The target is a DUF4258 domain-containing protein, or possibly one domain of it: MPRLTKHSITRLEQRCGVSKKNAPTVAKRAFKRGITHAETHGNLHRFLDTLYLSQKKGTNMRIYGNAVYVFKEDVLITVINIPKNLMEDVKELKKMKGIS

The starting design is an 86-residue minibinder: DEFEALLKKGRILVARAVDKNGKPFESDDFIPPSEIPEFGYMFVFFFYDDEGDLLYDFMLEYDEKEKKFIQLDDDDDVKLISAVIQ

Predicted starting complex, target first:
């Protein structure tokens, strides 16, 4: 079950509209059901590469909903909005994987 | 436009920020992207403490109307000082 930092709880509310009460449930879903970095292609994969290289420590990232959930091991450290022009790529990938 | 041309050249974006007390973040804790992506002119920056734990991240978007970078988050703990393409 993923843990959350204070910063990640704040970013979930600011960027995704997820209340502090619901944050653990949403983080758990993102960890379990999110699209991994390795599963992405094209410009979406390039975006995730850029995020990965901009971070000091190795992280694992999941696309869930409209955002990138950034984990260090099993701790959610932040969430990053996906640029609007990449959201079509996300929608297509969700359809291929049967994720609504 | 001039901004779009610079983005296509892959120029480095440099952003400088202070915390809520006015202390600047160290340049080593501020890792800008090495290439400006064509992803809607949005940039993400990460700040780390001395132990390598993430303190903050913030997002910038270029506002073509104002011809300036705008911090997308309303965050009392980080204020943008400047952002330029080099």
């Amino acid at each position: 079950m993923p843990r959350l930092t204070k910063h990640s709880i704040t970013r979930l509310e600011q960027r995704c509209g997820v209340s502090k009460k619901n944050a653990p449930t949403v983080a758990k879903r993102a960890f379990k059901r999110g699209i991994t970095h390795a599963e992405t292609h094209g410009n979406l994969h390039r975006f995730l590469d850029t995020l990965y290289l901009s971070q000091k420590k190795g992280t694992n990232m999941r696309i869930y909903g409209n955002a990138v959930y950034v984990f260090k091991e099993d701790v959610l450290i932040t969430v990053i909005n996906i640029p609007k022009n990449l959201m079509e790529d996300v929608k297509e990938l969700k359809k291929m994987k049967g994720i609504s | 436009d001039e901004f779009e041309a610079l983005l296509k050249k892959g120029r480095i974006l440099v952003a400088r920020a202070v915390d809520k007390n006015g202390k600047p973040f160290e340049s080593d804790d501020f890792i800008p992207p090495s290439e400006i992506p064509e992803f809607g002119y949005m940039f993400v920056f990460f700040f780390y403490d001395d132990e390598g734990d993430l303190l903050y991240d913030f997002m910038l978007e270029y506002d073509e109307k104002e011809k300036k970078f705008i911090q997308l988050d309303d965050d009392d703990d980080v204020k943008l000082i400047s952002a330029v393409i080099q």

The site has a basic patch at target H7, R11 and R15, a strand carrying I77, T78, I80 and N81, and a largely nonpolar helical face around F47 and L51 that leads into the Q55–K57 loop. The binder meets it mainly with its fourth and fifth strands and nearby loops.

All structures and binding effects here are model predictions, so experiments might show something different. Each candidate applies edits to the template, the best binder so far, and they carry forward only if the candidate improves on it.

## Candidate 1: Y48L

Binder Y48, on the fourth strand, rests against target Q55 and K56 and hydrogen-bonds to the K56 backbone. The predicted effect of Y48L on binding, judged against the template, is a reduction. No reliable pose emerges. Leucine is shorter and has no flat ring, so it probably covers this target loop less well.

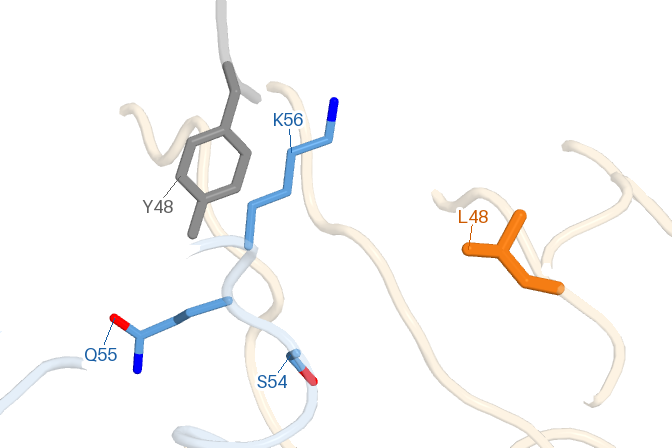
Y48L laid onto the template's pose near target S54, Q55 and K56, with the old side chain gray, the new one orange and target residues blue. Dashes in these pictures mark polar contacts in a single prediction; the discussion ignores those that don't recur across predictions.

## Candidate 2: M42R+Y48F+M59E

Binder M42 packs against target F47 and P83, Y48 against Q55 and K56, and M59 against R15 and N81. The prediction marks the combined effect on binding as unfavorable. The complex cannot be placed with confidence. Putting a charged arginine on a nonpolar patch is a plausible cost, but the edits cannot be separated here.

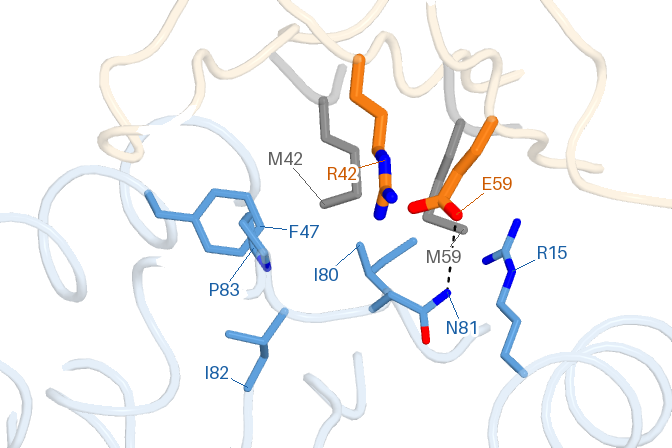
M59E and M42R with target R15, F47, N81 and P83.

## Candidate 3: F39N+V44L+D57L

Binder F39 lies against target R46, F47 and L86, and V44 against L51 and I80. Binder D57 forms salt bridges with target R11 and R15 and hydrogen bonds with H7 and T78. Predicted affinity for this set is compromised, and its pose is uncertain. Leucine can supply none of aspartate's side-chain bonds, which makes D57L a likely contributor, though losing the F39 ring may also matter.

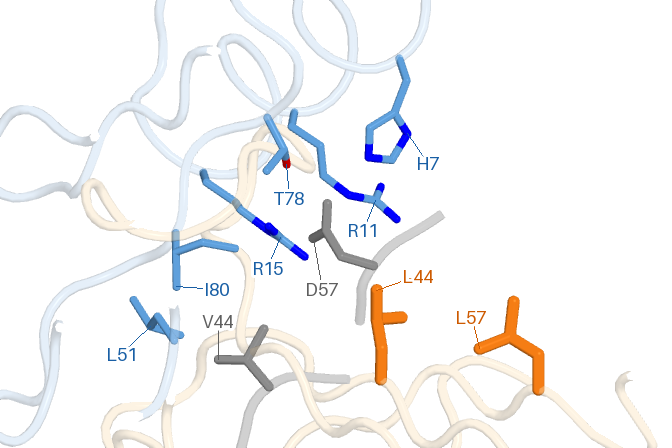
D57L and V44L laid onto the template's pose, with target H7, R11, R15, L51, T78 and I80.

## Candidate 4: M59E

Binder M59, on the fifth strand, touches target R15 and N81 through packing alone. Introduced by itself, M59E is a predicted improvement for binding, and it enters the template.

Glutamate keeps that packing, adds a salt bridge to target R15, and hydrogen-bonds to the side chain and backbone of N81. Binder L54 also gains contact with target H7. The likely lesson is that a side chain of similar reach does more when its tip complements its polar neighbors.

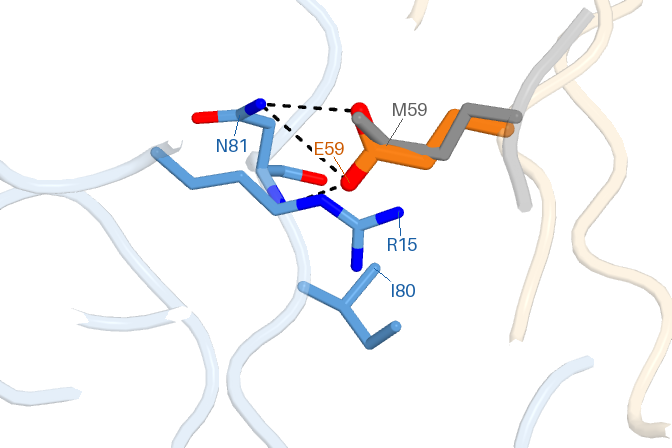
M59E with target R15, I80 and N81.

## Candidate 5: P33K+F39R+E59Q

Binder P33 touches target T50, F39 packs against F47 and L86, and E59 bonds to R15 and N81. The predicted effect on binding, relative to the template, is a large reduction. No dependable pose is found. Each edit makes the binder more positive, which probably suits this basic target poorly, and glutamine cannot keep the salt bridge.

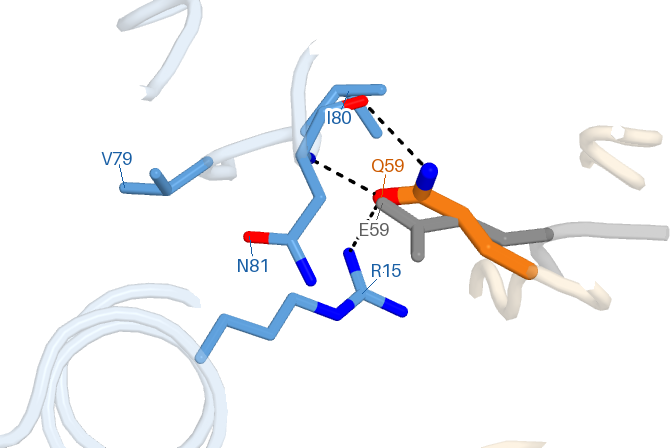
E59Q with target R15, I80 and N81.

## Candidate 6: E38H+F39K+F46N

Binder E38 hydrogen-bonds to target N43 and, through its backbone, to N85. Binder F39 covers target F47 and L86, while F46 covers S54, Q55 and I80. The computed effect on binding is strongly unfavorable, with no trustworthy pose. Replacing both aromatic rings with polar groups may remove too much packing surface.

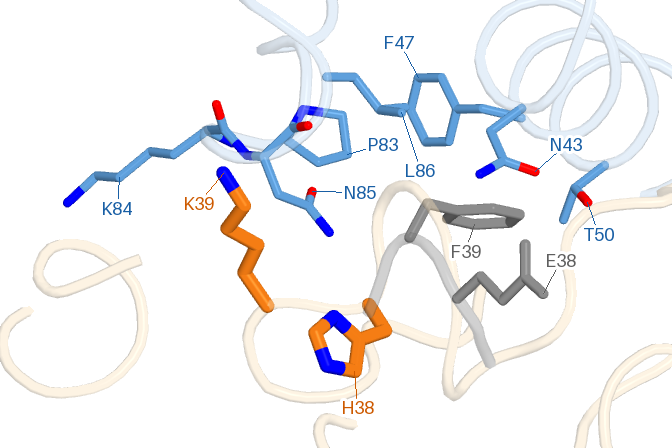
F39K and E38H laid onto the template's pose, with target N43, F47, N85 and L86.

## Candidate 7: D28E+E35S+Y56R

Binder D28 forms a salt bridge with target K56, E35 grazes R46, and Y56 grazes H7 and R11. Expected affinity is severely compromised. The model settles on no convincing arrangement. An arginine beside target R11 could be repelled, but the other edits also shift or remove charge, so the cause stays open.

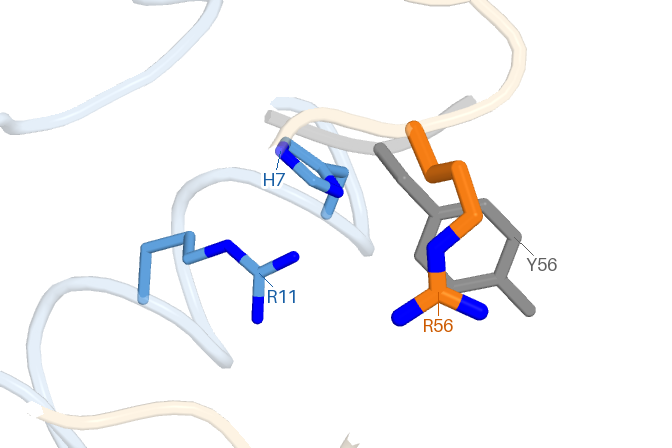
Y56R with target H7 and R11.

## Candidate 8: E38S+E59Y+D75L

Binder E38 bonds to target N43 and N85, E59 to R15 and N81, and D75 forms a salt bridge with R11. Introduced together, these edits are a predicted setback for binding.

Binder S38 only brushes target N43 and R46. Binder Y59 packs against target R15 and I80 and still hydrogen-bonds to N81, while L75 packs against R11. The salt bridges at both positions are gone, suggesting that packing against these arginines is a poor substitute for pairing with their charge.

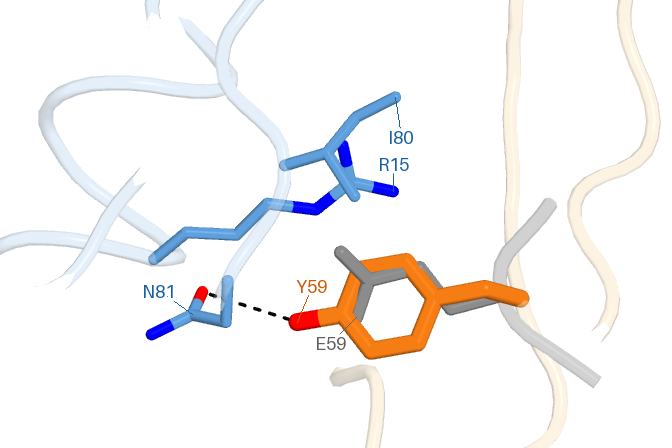
E59Y with target R15, I80 and N81.

## Candidate 9: D53E

Binder D53 sits in a loop and has no lasting contact with the target. Against the template, the predicted effect of D53E on binding is neutral, and the edit is not kept. Glutamate finds no partner either, although binder Y48 loses its hydrogen bond to the target K56 backbone. Keeping the charge at an unengaged position plausibly changes little.

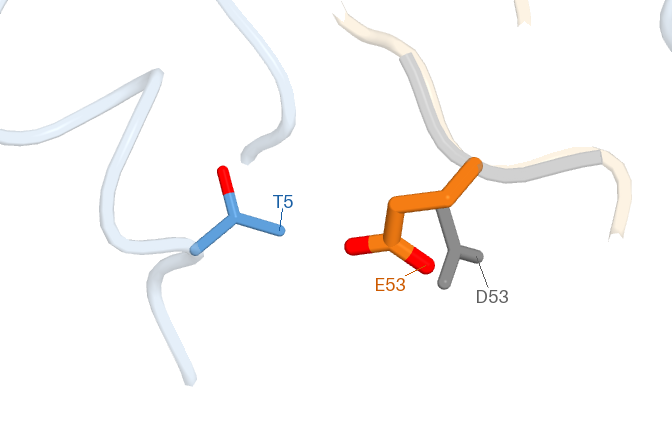
D53E with target T5.

## Candidate 10: L13I+D29H+P33L

Binder L13 and D29 make no steady target contact, and P33, on the third strand, touches target T50. The prediction rates this set as favorable for binding, and all three edits join the template.

The pose shifts. Binder H29 now packs against target K56, L33 against F47, and the unedited I31 against F47 and T50, while I13 stays off the interface. Binder F39 leaves target F47 and L86, E38 loses its bond to N85, and binder K20 comes near the like-charged target K6. Better coverage of the helical face by the third strand may outweigh these costs, though no single edit can claim the gain.

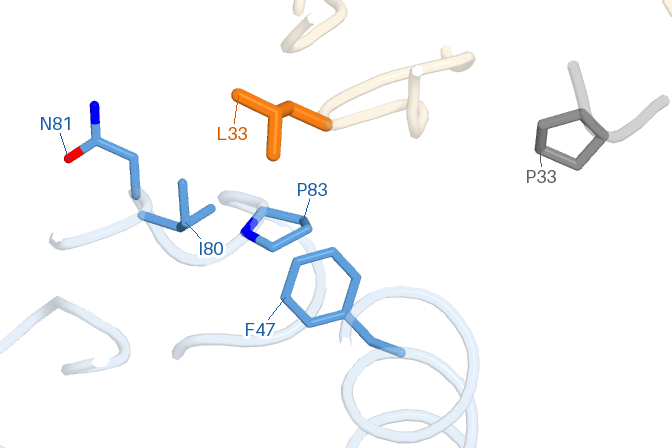
P33L, with the old binder laid onto the new pose, near target F47, I80, N81 and P83.

## Candidate 11: F25I+S27V+G52D

Binder F25 and S27, on the second strand, make no steady target contact, and G52 lightly touches target K56 and K57. Predicted affinity is compromised.

Binder I25 and V27 remain unengaged, while D52 gains a salt bridge to target K56. The pose moves, however: binder M42 and V44 gain packing, but H29 leaves target K56 and I31 leaves F47. A new salt bridge apparently need not pay for a rearranged interface.

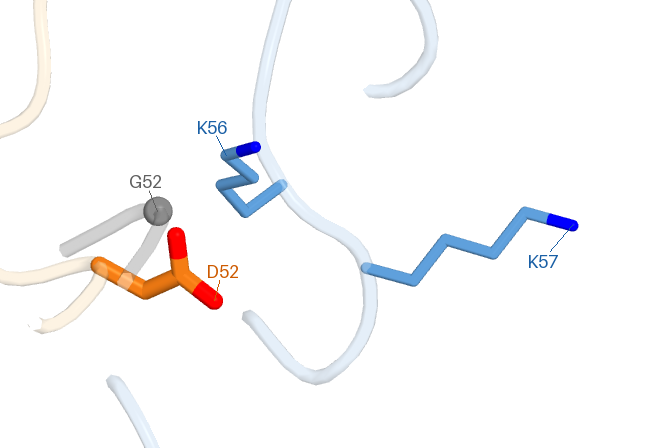
G52D with target K56 and K57.

## Candidate 12: L54W+D57L+E59N

Binder L54 packs against target I77 and T78, D57 bonds to H7, R11, R15 and T78, and E59 bonds to R15 and N81. In this binder, the combination is a major predicted setback for binding. No confident placement results. The likeliest reason is the loss of both fifth-strand carboxylates facing the arginines, and tryptophan may also crowd the space leucine fills.

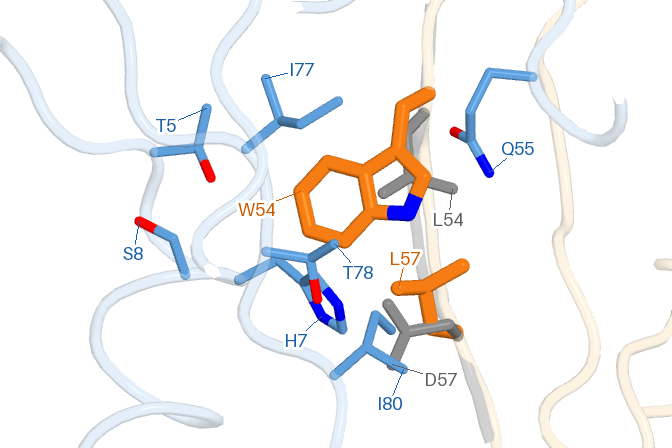
D57L and L54W laid onto the template's pose, with target H7, I77, T78 and I80.

## Candidate 13: F25I

Binder F25, which has no steady target contact, now changes alone. The predicted effect of F25I on binding, compared with the template, is a reduction.

Isoleucine does not engage the target either, yet the pose shifts. Binder I31 loses target F47 and L51, while F39 picks up F47 and M42 picks up P83. Direct contacts do not explain this; the ring may support the binder's own fold. This edit could also account for the loss in candidate 11.

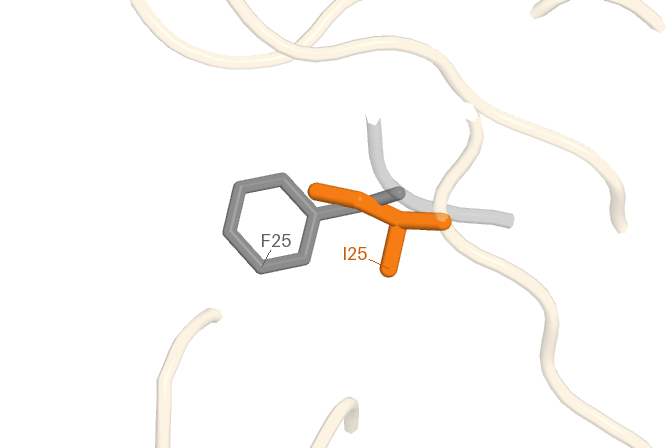
F25I, with no target residue close enough to draw.

## Candidate 14: Y48F+Q71S+D74S

Binder Y48 now packs against target K56 and hydrogen-bonds to the S54 backbone. Binder Q71 has no steady contact, and the D74 backbone bonds to target Q14. The computed effect on binding is favorable, so all three edits pass into the template.

Binder F48 packs against target Q55 and K56, and S71 stays unengaged. Binder S74 bonds to target Q14 through its side chain, and to R11 and Q14 through its backbone, while E59 gains packing against N81. The credit cannot be divided, but set beside Y48L, this suggests that position 48 needs its ring more than its hydroxyl.

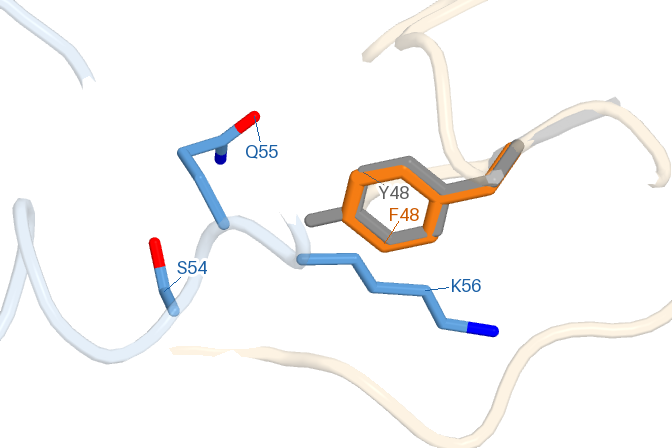
Y48F with target S54, Q55 and K56.

## Candidate 15: P24A+V44I+D75E

Binder P24 has no steady contact, V44 grazes target I80, and D75 grazes H7, T10 and R11. Modelled affinity is severely compromised.

Binder I44 packs against target I80, while A24 and E75 have no lasting partners. Despite small gains elsewhere, binder I31 loses target F47, I36 loses N85 and F39 loses K84. Extra bulk at position 44 or a loosened second strand might disturb the fit, but the contacts hardly explain so large a drop.

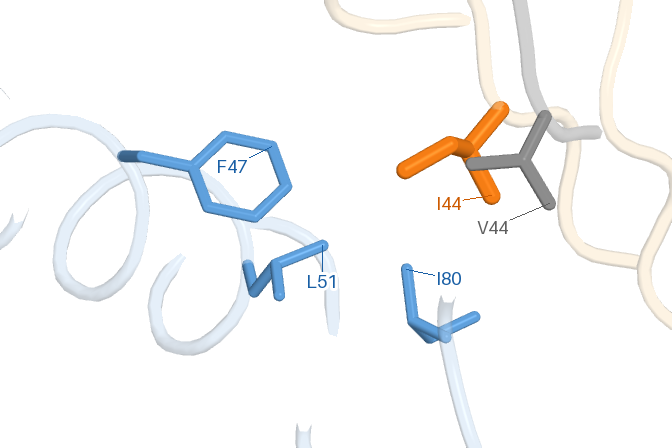
V44I with target F47, L51 and I80.

## Candidate 16: G52D+D53E+Y56E

Binder G52 brushes target K56 and K57, D53 now forms salt bridges with K57 and K72, and Y56 brushes H7. Together, these edits are a large predicted setback for binding.

Binder D52 packs against target K56, E53 keeps only the K72 bridge, and E56 gains one with R11. The pose shifts, bringing binder E38 and F39 toward the target but taking I31 off F47, T50 and L51. Added negative charge seems not to compensate for that lost packing, and the loop may depend on glycine's flexibility.

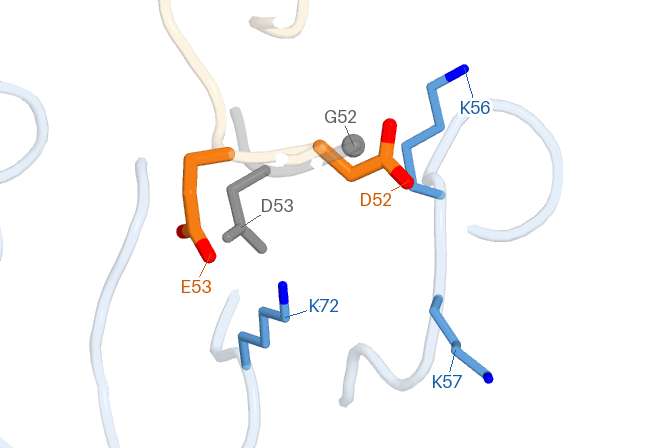
D53E and G52D with target K56, K57 and K72.

## Candidate 17: D28V+E59Q+S74K

Binder D28 no longer has a steady contact, E59 bonds to target R15 and N81, and S74 bonds to R11 and Q14. Judged against the template, the predicted effect on binding is a large reduction.

Binder Q59 keeps its packing and hydrogen-bonds to target N81 but lacks the R15 salt bridge. Binder V28 and K74 have no steady partners, and the pose shifts, trading I31's packing for contacts by M42 and V44. Removing an acid and adding a lysine near the target's arginines probably both contribute.

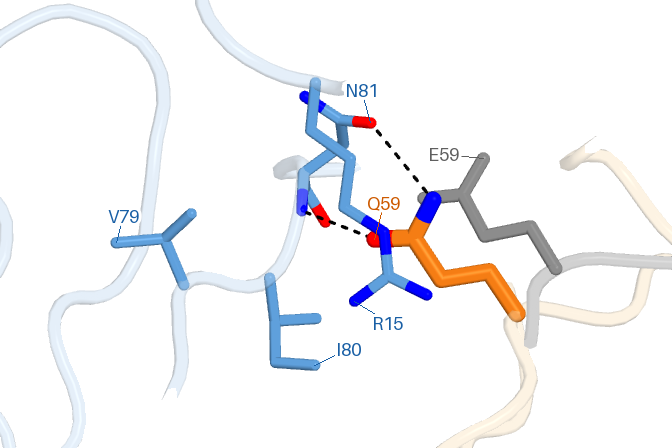
E59Q with target R15, I80 and N81.

## Candidate 18: I31V+D53S+D57E

Binder I31 packs against target F47, T50 and L51, D53 pairs with K57 and K72, and D57 bonds to H7, R11, R15 and T78. The prediction marks the effect on binding as strongly unfavorable.

Binder V31 touches the same residues and E57 keeps most of aspartate's bonds, but S53 only grazes target K57. The lost lysine salt bridges are the clearest change, although a smaller side chain at 31 and a longer one at 57 may also fit less well.

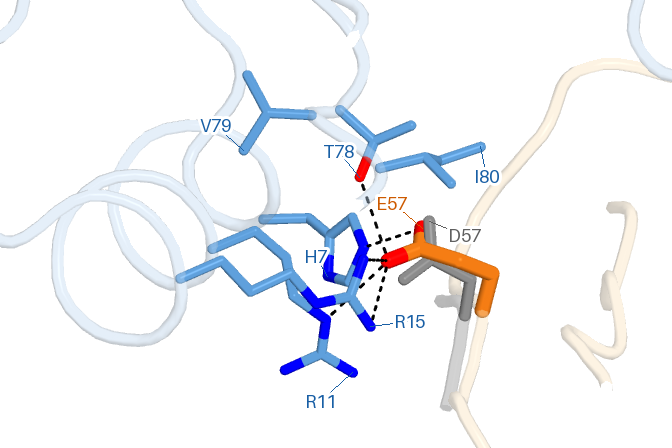
D57E with target H7, R11, R15 and T78.

## The final design and its interface

The best design is candidate 14, carrying L13I+D29H+P33L+Y48F+M59E+Q71S+D74S. It is predicted to bind far better than the start, with a confidently modelled interface.

Its sequence is: DEFEALLKKGRIIVARAVDKNGKPFESDHFIPLSEIPEFGYMFVFFFFDDEGDLLYDFELEYDEKEKKFISLDSDDDVKLISAVIQ

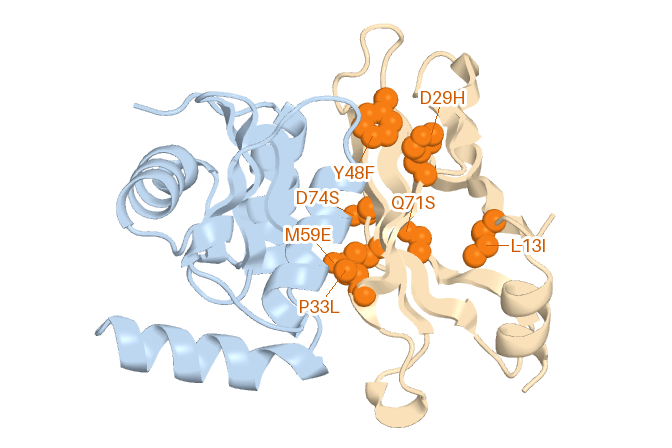
The whole final complex, with the target pale blue, the binder pale orange and side chains that differ from the start as orange spheres.

The predictions favor acids facing the target's basic patch: aspartate at binder position 57 for H7, R11, R15 and T78, and glutamate at 59 for R15 and N81, the only gain traced to a single edit. Binder D73 also pairs with target R15, D53 with K57 and K72, and D77 with K6, while the small, polar S74 bonds to Q14.

They also favor nonpolar cover beside this charged region. Binder I31 and L33 lie on the target helix around F47, L54 on I77 and T78, and I36 and F39 by N85. Rings at binder positions 29, 46 and 48 cover the stretch from target S54 to K56.

The changes to avoid, on these predictions, are neutralizing positions 57 or 59, adding positive charge near the target's arginines, and removing interface rings, though most of that evidence comes from combined edits. Binder F25 is worth keeping despite its lack of target contacts, and an extra salt bridge is not favored when it comes at the cost of I31's packing.